Fitting a nanobody to the methionine-rich face of a zinc ribbon protein

A surface made of methionines and aromatic rings poses an awkward chemical problem. It offers plenty of nonpolar area to bury, but methionine is flexible and does little to hold a partner in one orientation. When acidic side chains and exposed backbone lie close by, a binder also has to avoid covering polar groups without replacing their hydrogen bonds to water.

The target here, a putative zinc ribbon domain-containing protein, presented such a surface. Its sequence was: MEEKYCQSCAMPMGDTDEMYGSNLDGTKNEDYCKYCYMEGTFTSDISMEKMIEVCVPHMVSANSAMNEDEARKMMKEFFPTLKRWKIG

The starting nanobody was: EVQLVESGGGLVQPGRSLTLSCAASGFTISNVLMGWYRQAPGKQRELVAAIRLSLENYADSVKGRFTISRDNAKNSIYLQMNSLRPEDTALYYCAAGRSLWTDEYDYWGQGTQVTVSS

Predicted starting complex, target first:
Amino acid sequence: MEEKYCQSCAMPMGDTDEMYGSNLDGTKNEDYCKYCYMEGTFTSDISMEKMIEVCVPHMVSANSAMNEDEARKMMKEFFPTLKRWKIG
Amino acid sequence: EVQLVESGGGLVQPGRSLTLSCAASGFTISNVLMGWYRQAPGKQRELVAAIRLSLENYADSVKGRFTISRDNAKNSIYLQMNSLRPEDTALYYCAAGRSLWTDEYDYWGQGTQVTVSS
């Protein structure tokens, strides 16, 4: 029912396989989107904080109900629950 | 199957309070947009309050009187309605989106009637 989120950038994955990243063997990666994860590896080695700042303008552009400060606050709350950014 | 079941409506006098509840089943509410809408007879349905993570939004007409809240353990949202007015009379709906990053609501309850009258 609810959307799956990319476990790196929090973007919704959608109803089709088009947004999913790929494993080393070419199969669909269930956790990460194609912009974050291709052929078994992350496409960029950046911090969680920098990923949030990259994503903020896109979330604001896509959602008229929130401004940059609200989007940043939500992402700082949400990103630590994502697999890429969990401590452990 | 997804269900949203509202409760807590009723007939109350102006100035009194009610708490509405919405129990969700078939999905987990913690990481999606949830909201309360209302529709008075002959009017368009309008947003009353919304919640996603810790972010709350309210219609101007209810700010300071209504509070949305969420209990993830009970998979439920609530609407505390204080200082009720006759213009708050409406059928109140619980609604859910599919994600945190949407302004669209895909699932709706059947509604609970709130009537504010002397």

Residues are numbered sequentially along each chain, without a special antibody scheme. All structures and effects below came from a structural model, so they are plausible predictions that no experiment has checked.

In the starting complex, the nanobody's third binding loop, CDR3, laid L100 and W101 against the target's Y5 and nearby helices. CDR2 met the helix carrying target M74 and E77, while CDR1 reached target M1, Y5 and F78. Each variant was made from the parent sequence, meaning the best design up to that point.

The first variant changed L to P at position 53 in CDR2 and S to N at position 99 in CDR3. The leucine had rested on target M74, E77 and F78, and the serine on target E3 and Y5. Predicted affinity fell sharply, and the model could not place the nanobody reliably. Proline may have distorted CDR2, though the two substitutions were not tested separately.

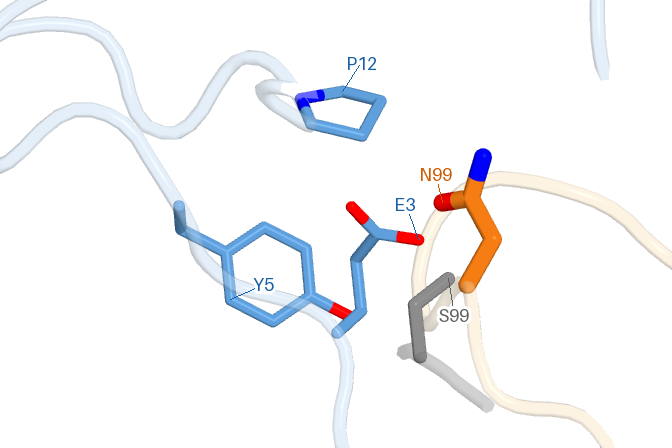
S to N at binder position 99 near target E3, Y5 and P12, with the old side chain gray, the new one orange and target residues blue. Throughout, dashed lines are the polar contacts of just the one model drawn; the text goes by what most predictions agree on, which may be fewer bonds.

Next came W to Y at position 101. The tryptophan had touched target Y5, M59, M74 and M75 and hydrogen-bonded to the backbone of target A10. This variant was predicted to bind much more weakly, with no dependable arrangement of the complex. The starting loop probably relied on the broad indole ring as an anchor.

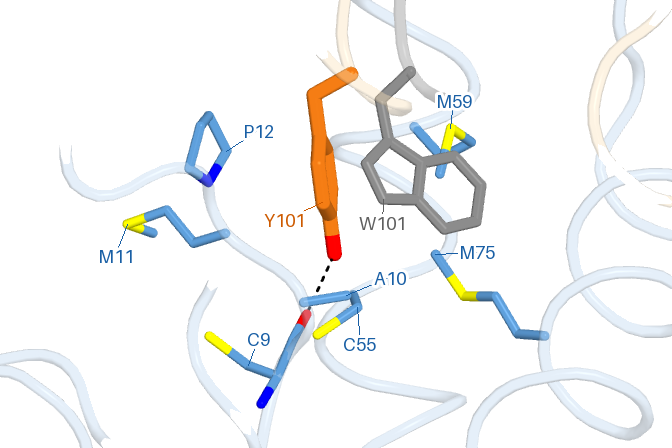
W to Y at binder position 101, with target A10, M59 and M75.

Another variant combined S to R at position 99 with D to N at position 103. The serine had lain against target E3 and Y5, and the CDR3 aspartate had hydrogen-bonded to the backbone and side chain of target S64. The pair was predicted to impair binding severely. No trustworthy structure emerged to show whether added bulk or altered charge was responsible.

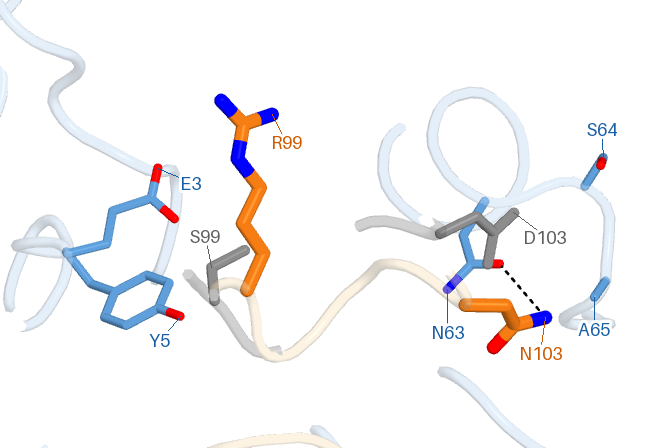
S to R at binder position 99 and D to N at 103, with target E3, Y5 and S64.

S to F at position 99 was then paired with L to T at position 100. Both old residues had contacted target Y5, and the leucine also reached target M74 and F78. By the model, this variant was far less likely to bind, and its placement was uncertain. A small, polar threonine may have covered the nonpolar patch poorly.

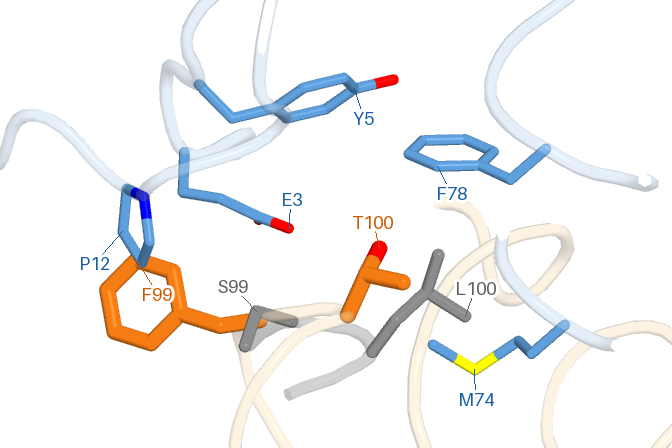
S to F at binder position 99 and L to T at 100, with target Y5, M74 and F78.

In CDR1, F to K at position 27 replaced a ring that had leaned on target M1. Predicted affinity was much lower, and no well-defined complex formed. Losing that nonpolar contact, or the ring's support of its own loop, may have been more than the starting interface could tolerate.

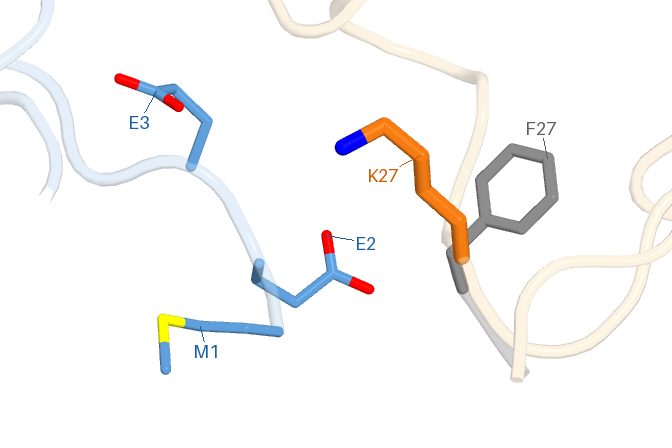
F to K at binder position 27, with target M1, E2 and E3.

The next variant joined S to N at position 99 with L to F at position 100. The serine had touched target E3 and Y5, while the leucine had touched target Y5, M74 and F78 and made a backbone hydrogen bond to that tyrosine. The pair was predicted to improve binding, and this became the parent sequence.

Binder N99 now sat against target P12, and binder F100 nestled among target A10, M59, M74, M75, F78 and F79. Binder W101 gained a hydrogen bond to the backbone of target C9, while the backbone pairing of binder R98 with target E3 was lost. Methionines mold well around a flat aromatic ring, so phenylalanine plausibly helped reseat the loop, but the gain belonged to both substitutions together.

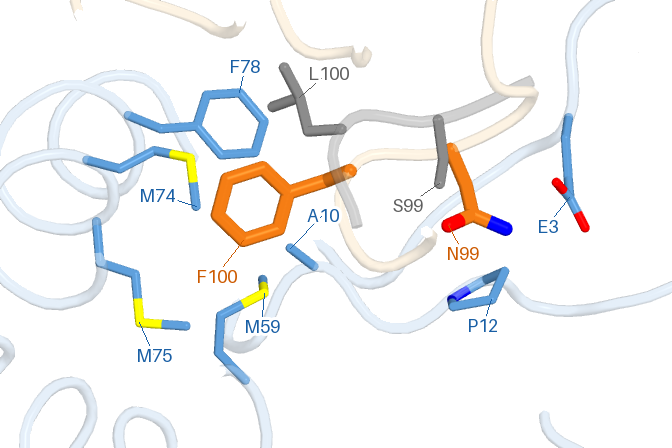
S to N at binder position 99 and L to F at 100, with target P12, M59, M75 and F78.

On this parent, N to L at position 31 in CDR1 accompanied F to W at position 100. The asparagine had touched target F78, and the phenylalanine had occupied the methionine cluster. Predicted affinity dropped steeply. Yet the leucine still met target F78, and the tryptophan kept the old ring's partners while adding target Y5 and a hydrogen bond to the backbone of target A10. Binder L53 lost target F78 and binder W101 lost its bond to target C9, so the larger ring may have displaced its neighbors.

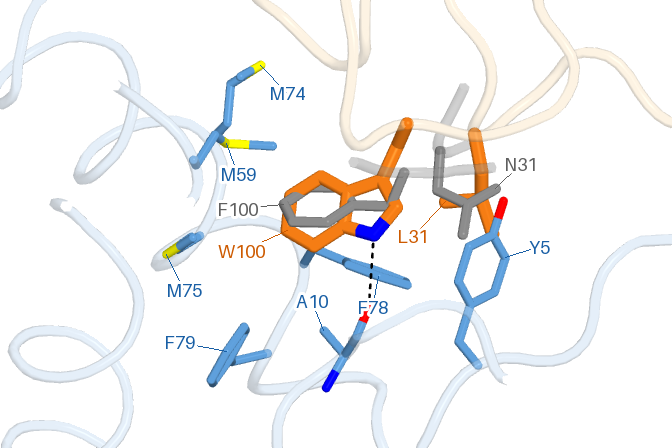
N to L at binder position 31 and F to W at 100, with target Y5, A10, M59 and F78.

Within CDR3, G to A at position 97 came with D to P at position 103. The glycine had no lasting target contact, and the aspartate lay against target N63. The variant was predicted to bind far more weakly. Alanine stayed clear of the target and proline kept the aspartate's contact, although binder R52 lost a hydrogen bond to target N63. These modest shifts hardly explained the drop, but both substitutions restrict backbone motion and may have strained the loop.

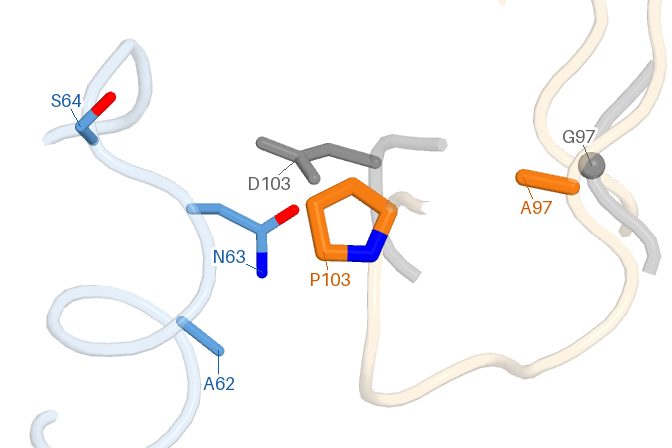
G to A at binder position 97 and D to P at 103, with target A62, N63 and S64.

T to R at position 28 and S to D at position 54 replaced residues that had hydrogen-bonded to target E2 and E77, respectively. Binding became much less likely, by the model, which found no convincing orientation. Repulsion between the new aspartate and target E77 was one possible cause.

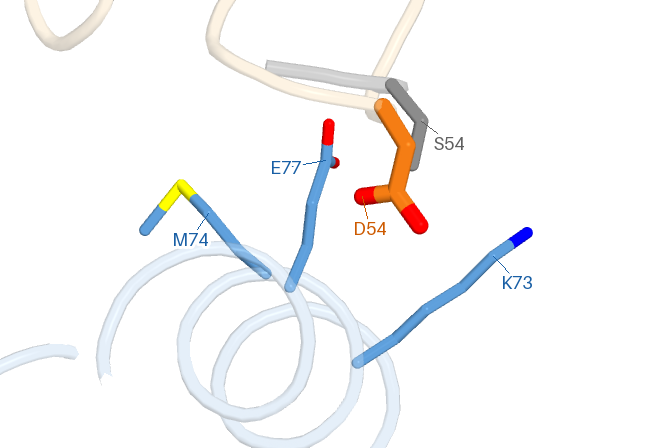
S to D at binder position 54, with target K73, M74 and E77.

W to N at position 101 was tried with D to T at position 103. The tryptophan had contacted target A10, M11, C55, H58, M59 and M75 and bonded to the target backbone at C9 and A10, while the aspartate touched target N63. Predicted affinity fell a long way, leaving the geometry unresolved. Asparagine was probably too small and polar to fill the ring's space, though threonine may have contributed.

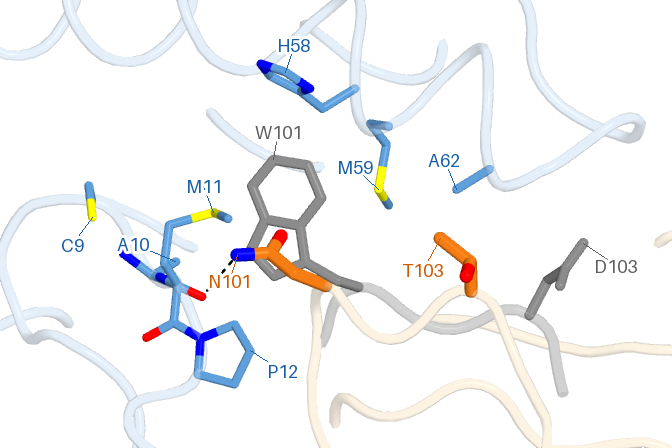
W to N at binder position 101 and D to T at 103, with target C9, A10, H58 and M59.

N to L at position 31 returned, now with S to K at position 54. The asparagine had touched target F78, and the serine had held target E77 through both backbone and side chain. The combination was predicted to impair binding greatly and gave no reliable complex. Lysine complements glutamate in charge, but it may not reproduce a hydroxyl's short-range bond, and the leucine could equally have been at fault.

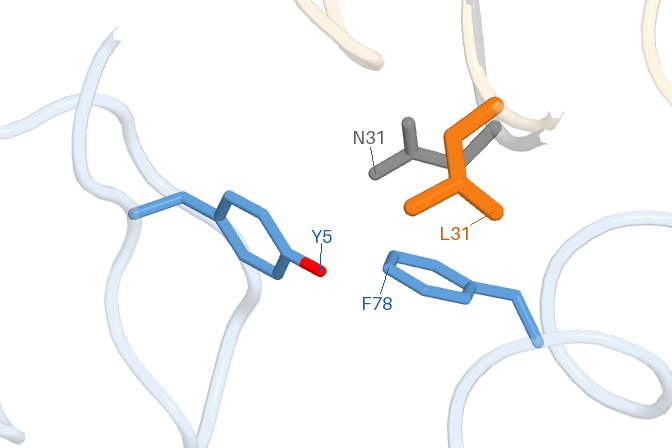
N to L at binder position 31, with target Y5 and F78.

L to K at position 55 altered a CDR2 residue lying across target E70 and M74. Predicted affinity was essentially unchanged, and the parent sequence was retained. Lysine still touched target M74, presumably through its hydrocarbon stem, but formed no salt bridge with target E70. Gains and losses elsewhere may have balanced out.

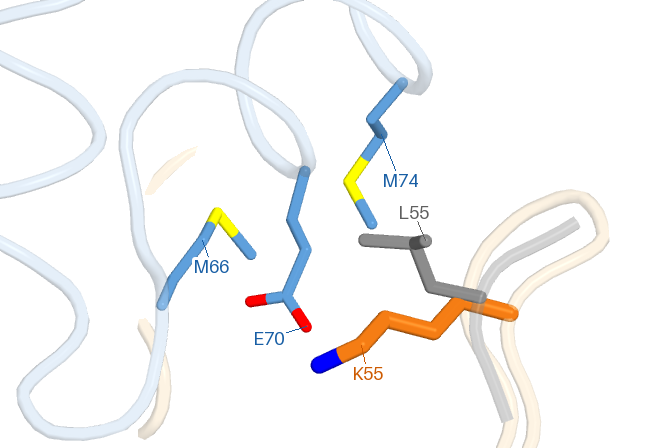
L to K at binder position 55, with target M66, E70 and M74.

The following variant carried R to H at position 52 and F to V at position 100. The CDR2 arginine had bonded to target N63 and touched target M74, and the phenylalanine had filled the methionine cluster. Predicted affinity was far lower, and the model settled on no clear binding mode. Both replacements were shorter and may have fallen short of those partners.

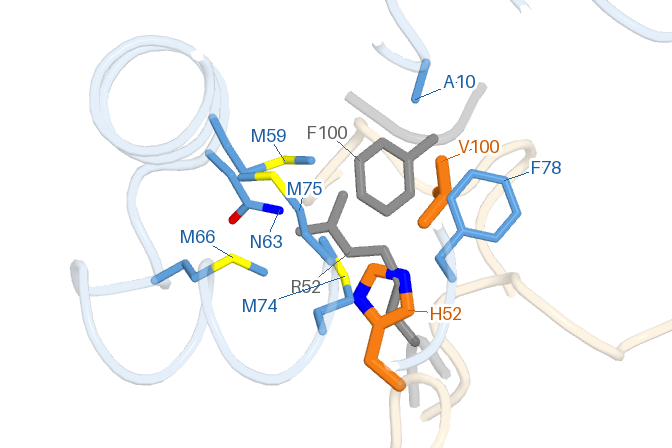
R to H at binder position 52 and F to V at 100, with target M59, N63, M74 and F78.

F to K at position 27 was then tried on the current parent, where the ring only grazed target E2. Predicted affinity rose, and the substitution was carried forward. Lysine also made only glancing contact, but binder T28 gained a backbone hydrogen bond to target E2, and binder N31 bonded to target Y5. The same substitution had been very costly when the ring rested on target M1. With that contact already gone, a positive charge near the target's acidic N-terminus may have been the better fit.

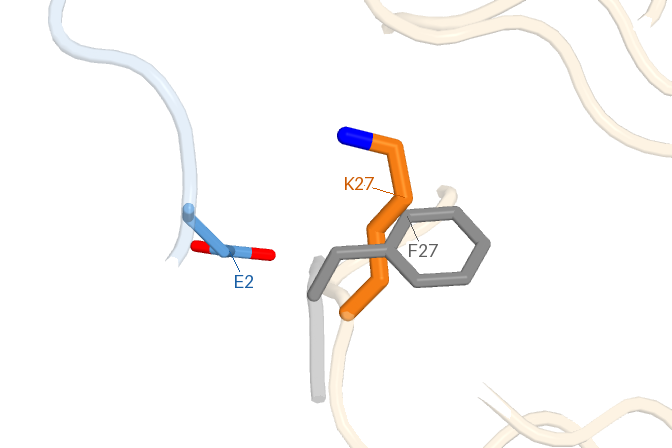
F to K at binder position 27, with target E2.

L to Y at position 53 was combined with N to K at position 99. The leucine had sat against target M74, E77 and F78, and the asparagine against target P12. The model judged this variant much less likely to bind and could not position it with confidence. Tyrosine may have crowded the helix, or lysine may have disturbed CDR3.

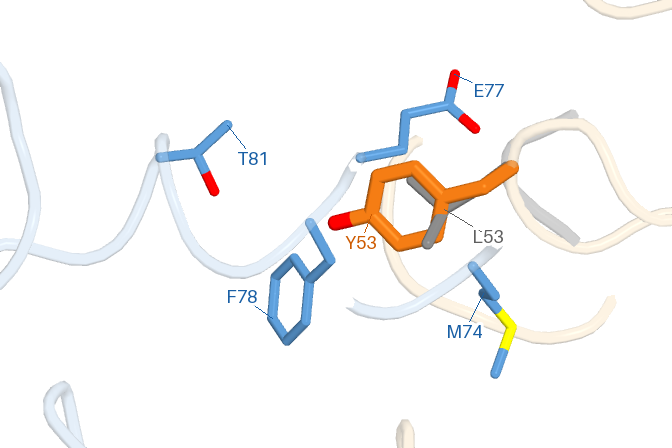
L to Y at binder position 53, with target M74, E77, F78 and T81.

N to V at position 31 and N to L at position 99 exchanged amides for hydrocarbons. The first asparagine had bonded to target Y5 and touched target F78, and the second had touched target P12. Predicted affinity fell heavily. Both new residues kept the packing, and leucine added target E3, but the hydrogen bond disappeared and binder F100 lost target F79. Extra nonpolar surface apparently could not replace polar side chains here.

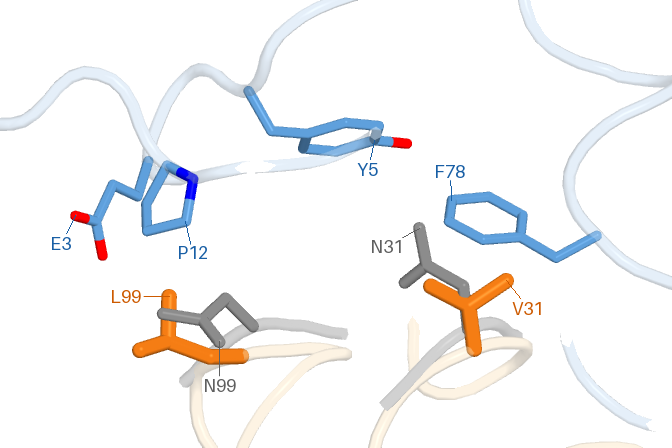
N to V at binder position 31 and N to L at 99, with target E3, Y5, P12 and F78.

N to K at position 57 in CDR2 came together with W to Y at position 101. The asparagine had no persistent target partner, while the tryptophan spanned from the target backbone at C9 and A10 to target C55, H58, M59 and M75. This variant was predicted to bind more tightly and became the parent sequence.

Binder K57 formed a salt bridge with target E70 and a hydrogen bond to the backbone of target A65. Binder Y101 kept the bond to target C9 and lay against target A10, M11, M59 and M75. Tyrosine alone had fared badly in the starting design. The neighboring binder F100 may now have made a smaller ring acceptable, or the lysine may have outweighed a cost.

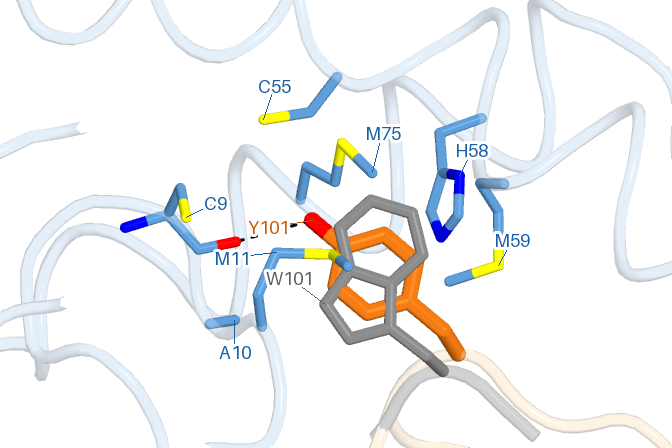
W to Y at binder position 101, with target C9, A10, M11, M59 and M75.

R to Y at position 98 replaced a CDR3 arginine that lay against target E3. This was predicted to impair binding strongly. Tyrosine found no stable partner, and hydrogen bonds from binder T28, N31 and R52 to target E2, Y5 and N63, respectively, were lost. The arginine's charge may have helped align the nanobody beside the acidic N-terminus.

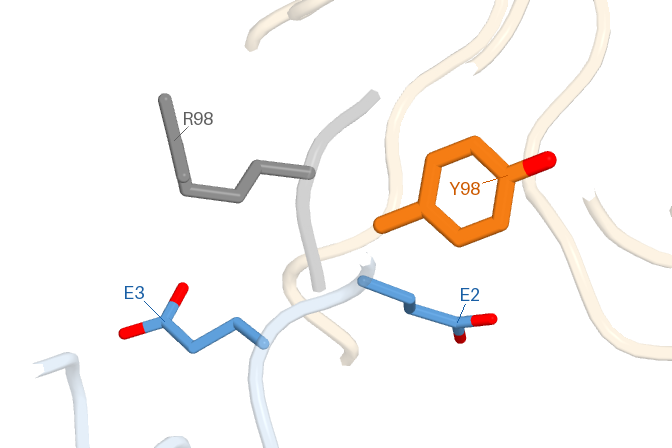
R to Y at binder position 98, with target E2 and E3.

Y to F at position 101 removed the hydroxyl that had bonded to the backbone of target C9. Predicted affinity was lower, so tyrosine stayed. Phenylalanine kept the same packing partners and the backbone bond to target N63, which pointed to the missing hydroxyl bond as the likely cause.

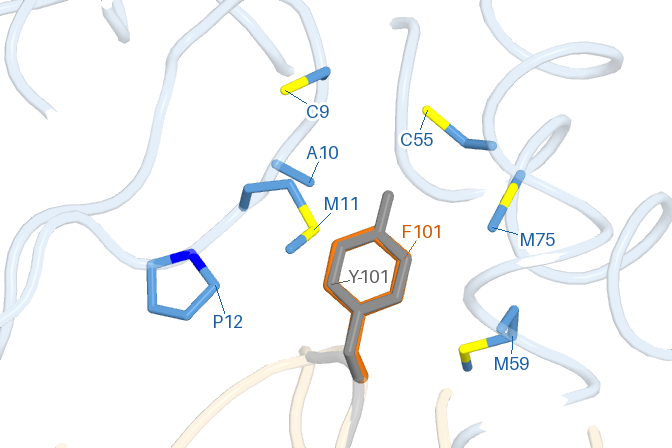
Y to F at binder position 101, with target C9, A10, M59 and M75.

The best design overall therefore carried F to K at position 27, N to K at position 57, S to N at position 99, L to F at position 100 and W to Y at position 101. It was predicted to bind far more tightly than the starting nanobody, with a confidently modelled interface. Its sequence was: EVQLVESGGGLVQPGRSLTLSCAASGKTISNVLMGWYRQAPGKQRELVAAIRLSLEKYADSVKGRFTISRDNAKNSIYLQMNSLRPEDTALYYCAAGRNFYTDEYDYWGQGTQVTVSS

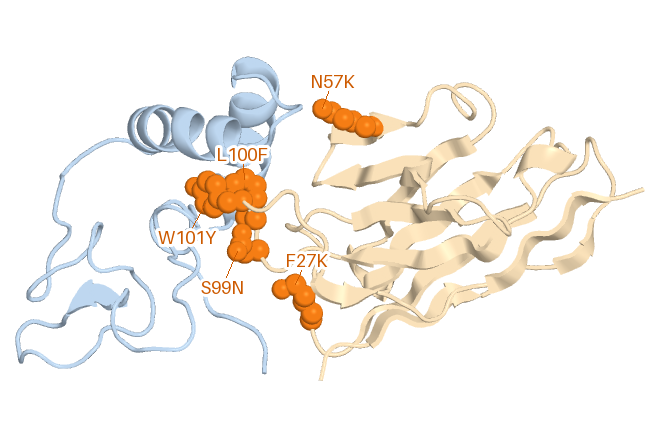
The final complex, with the target pale blue, the binder pale orange and side chains that differ from the start as orange spheres.

Against this target, the predictions favored two adjacent aromatic residues at the center of the interface. Binder position 100 did best with phenylalanine against target M59, M75 and F78. Binder position 101 needed a ring that could also donate a hydrogen bond to the target backbone near C9, either tryptophan or, alongside the other retained substitutions, tyrosine.

Around that core, the predictions favored leucine at binder position 53 against the helix, and short polar side chains at binder positions 28, 31, 54 and 103, facing target E2, Y5, E77 and S64. Asparagine at binder position 99 sat beside target P12, and arginine at binder position 52 bonded to target N63. Positive charge suited binder position 57 opposite target E70, and binder positions 27 and 98 near the acidic N-terminus, although lysine at 27 helped only after CDR3 had changed.

The predictions disfavored small residues in the aromatic core, tryptophan at binder position 100, prolines in the contact loops, an acid facing target E77 and nonpolar replacements for binder N31. Those warnings came from paired substitutions, so they were less certain than the single-substitution evidence for keeping binder R98 and the hydroxyl of binder Y101.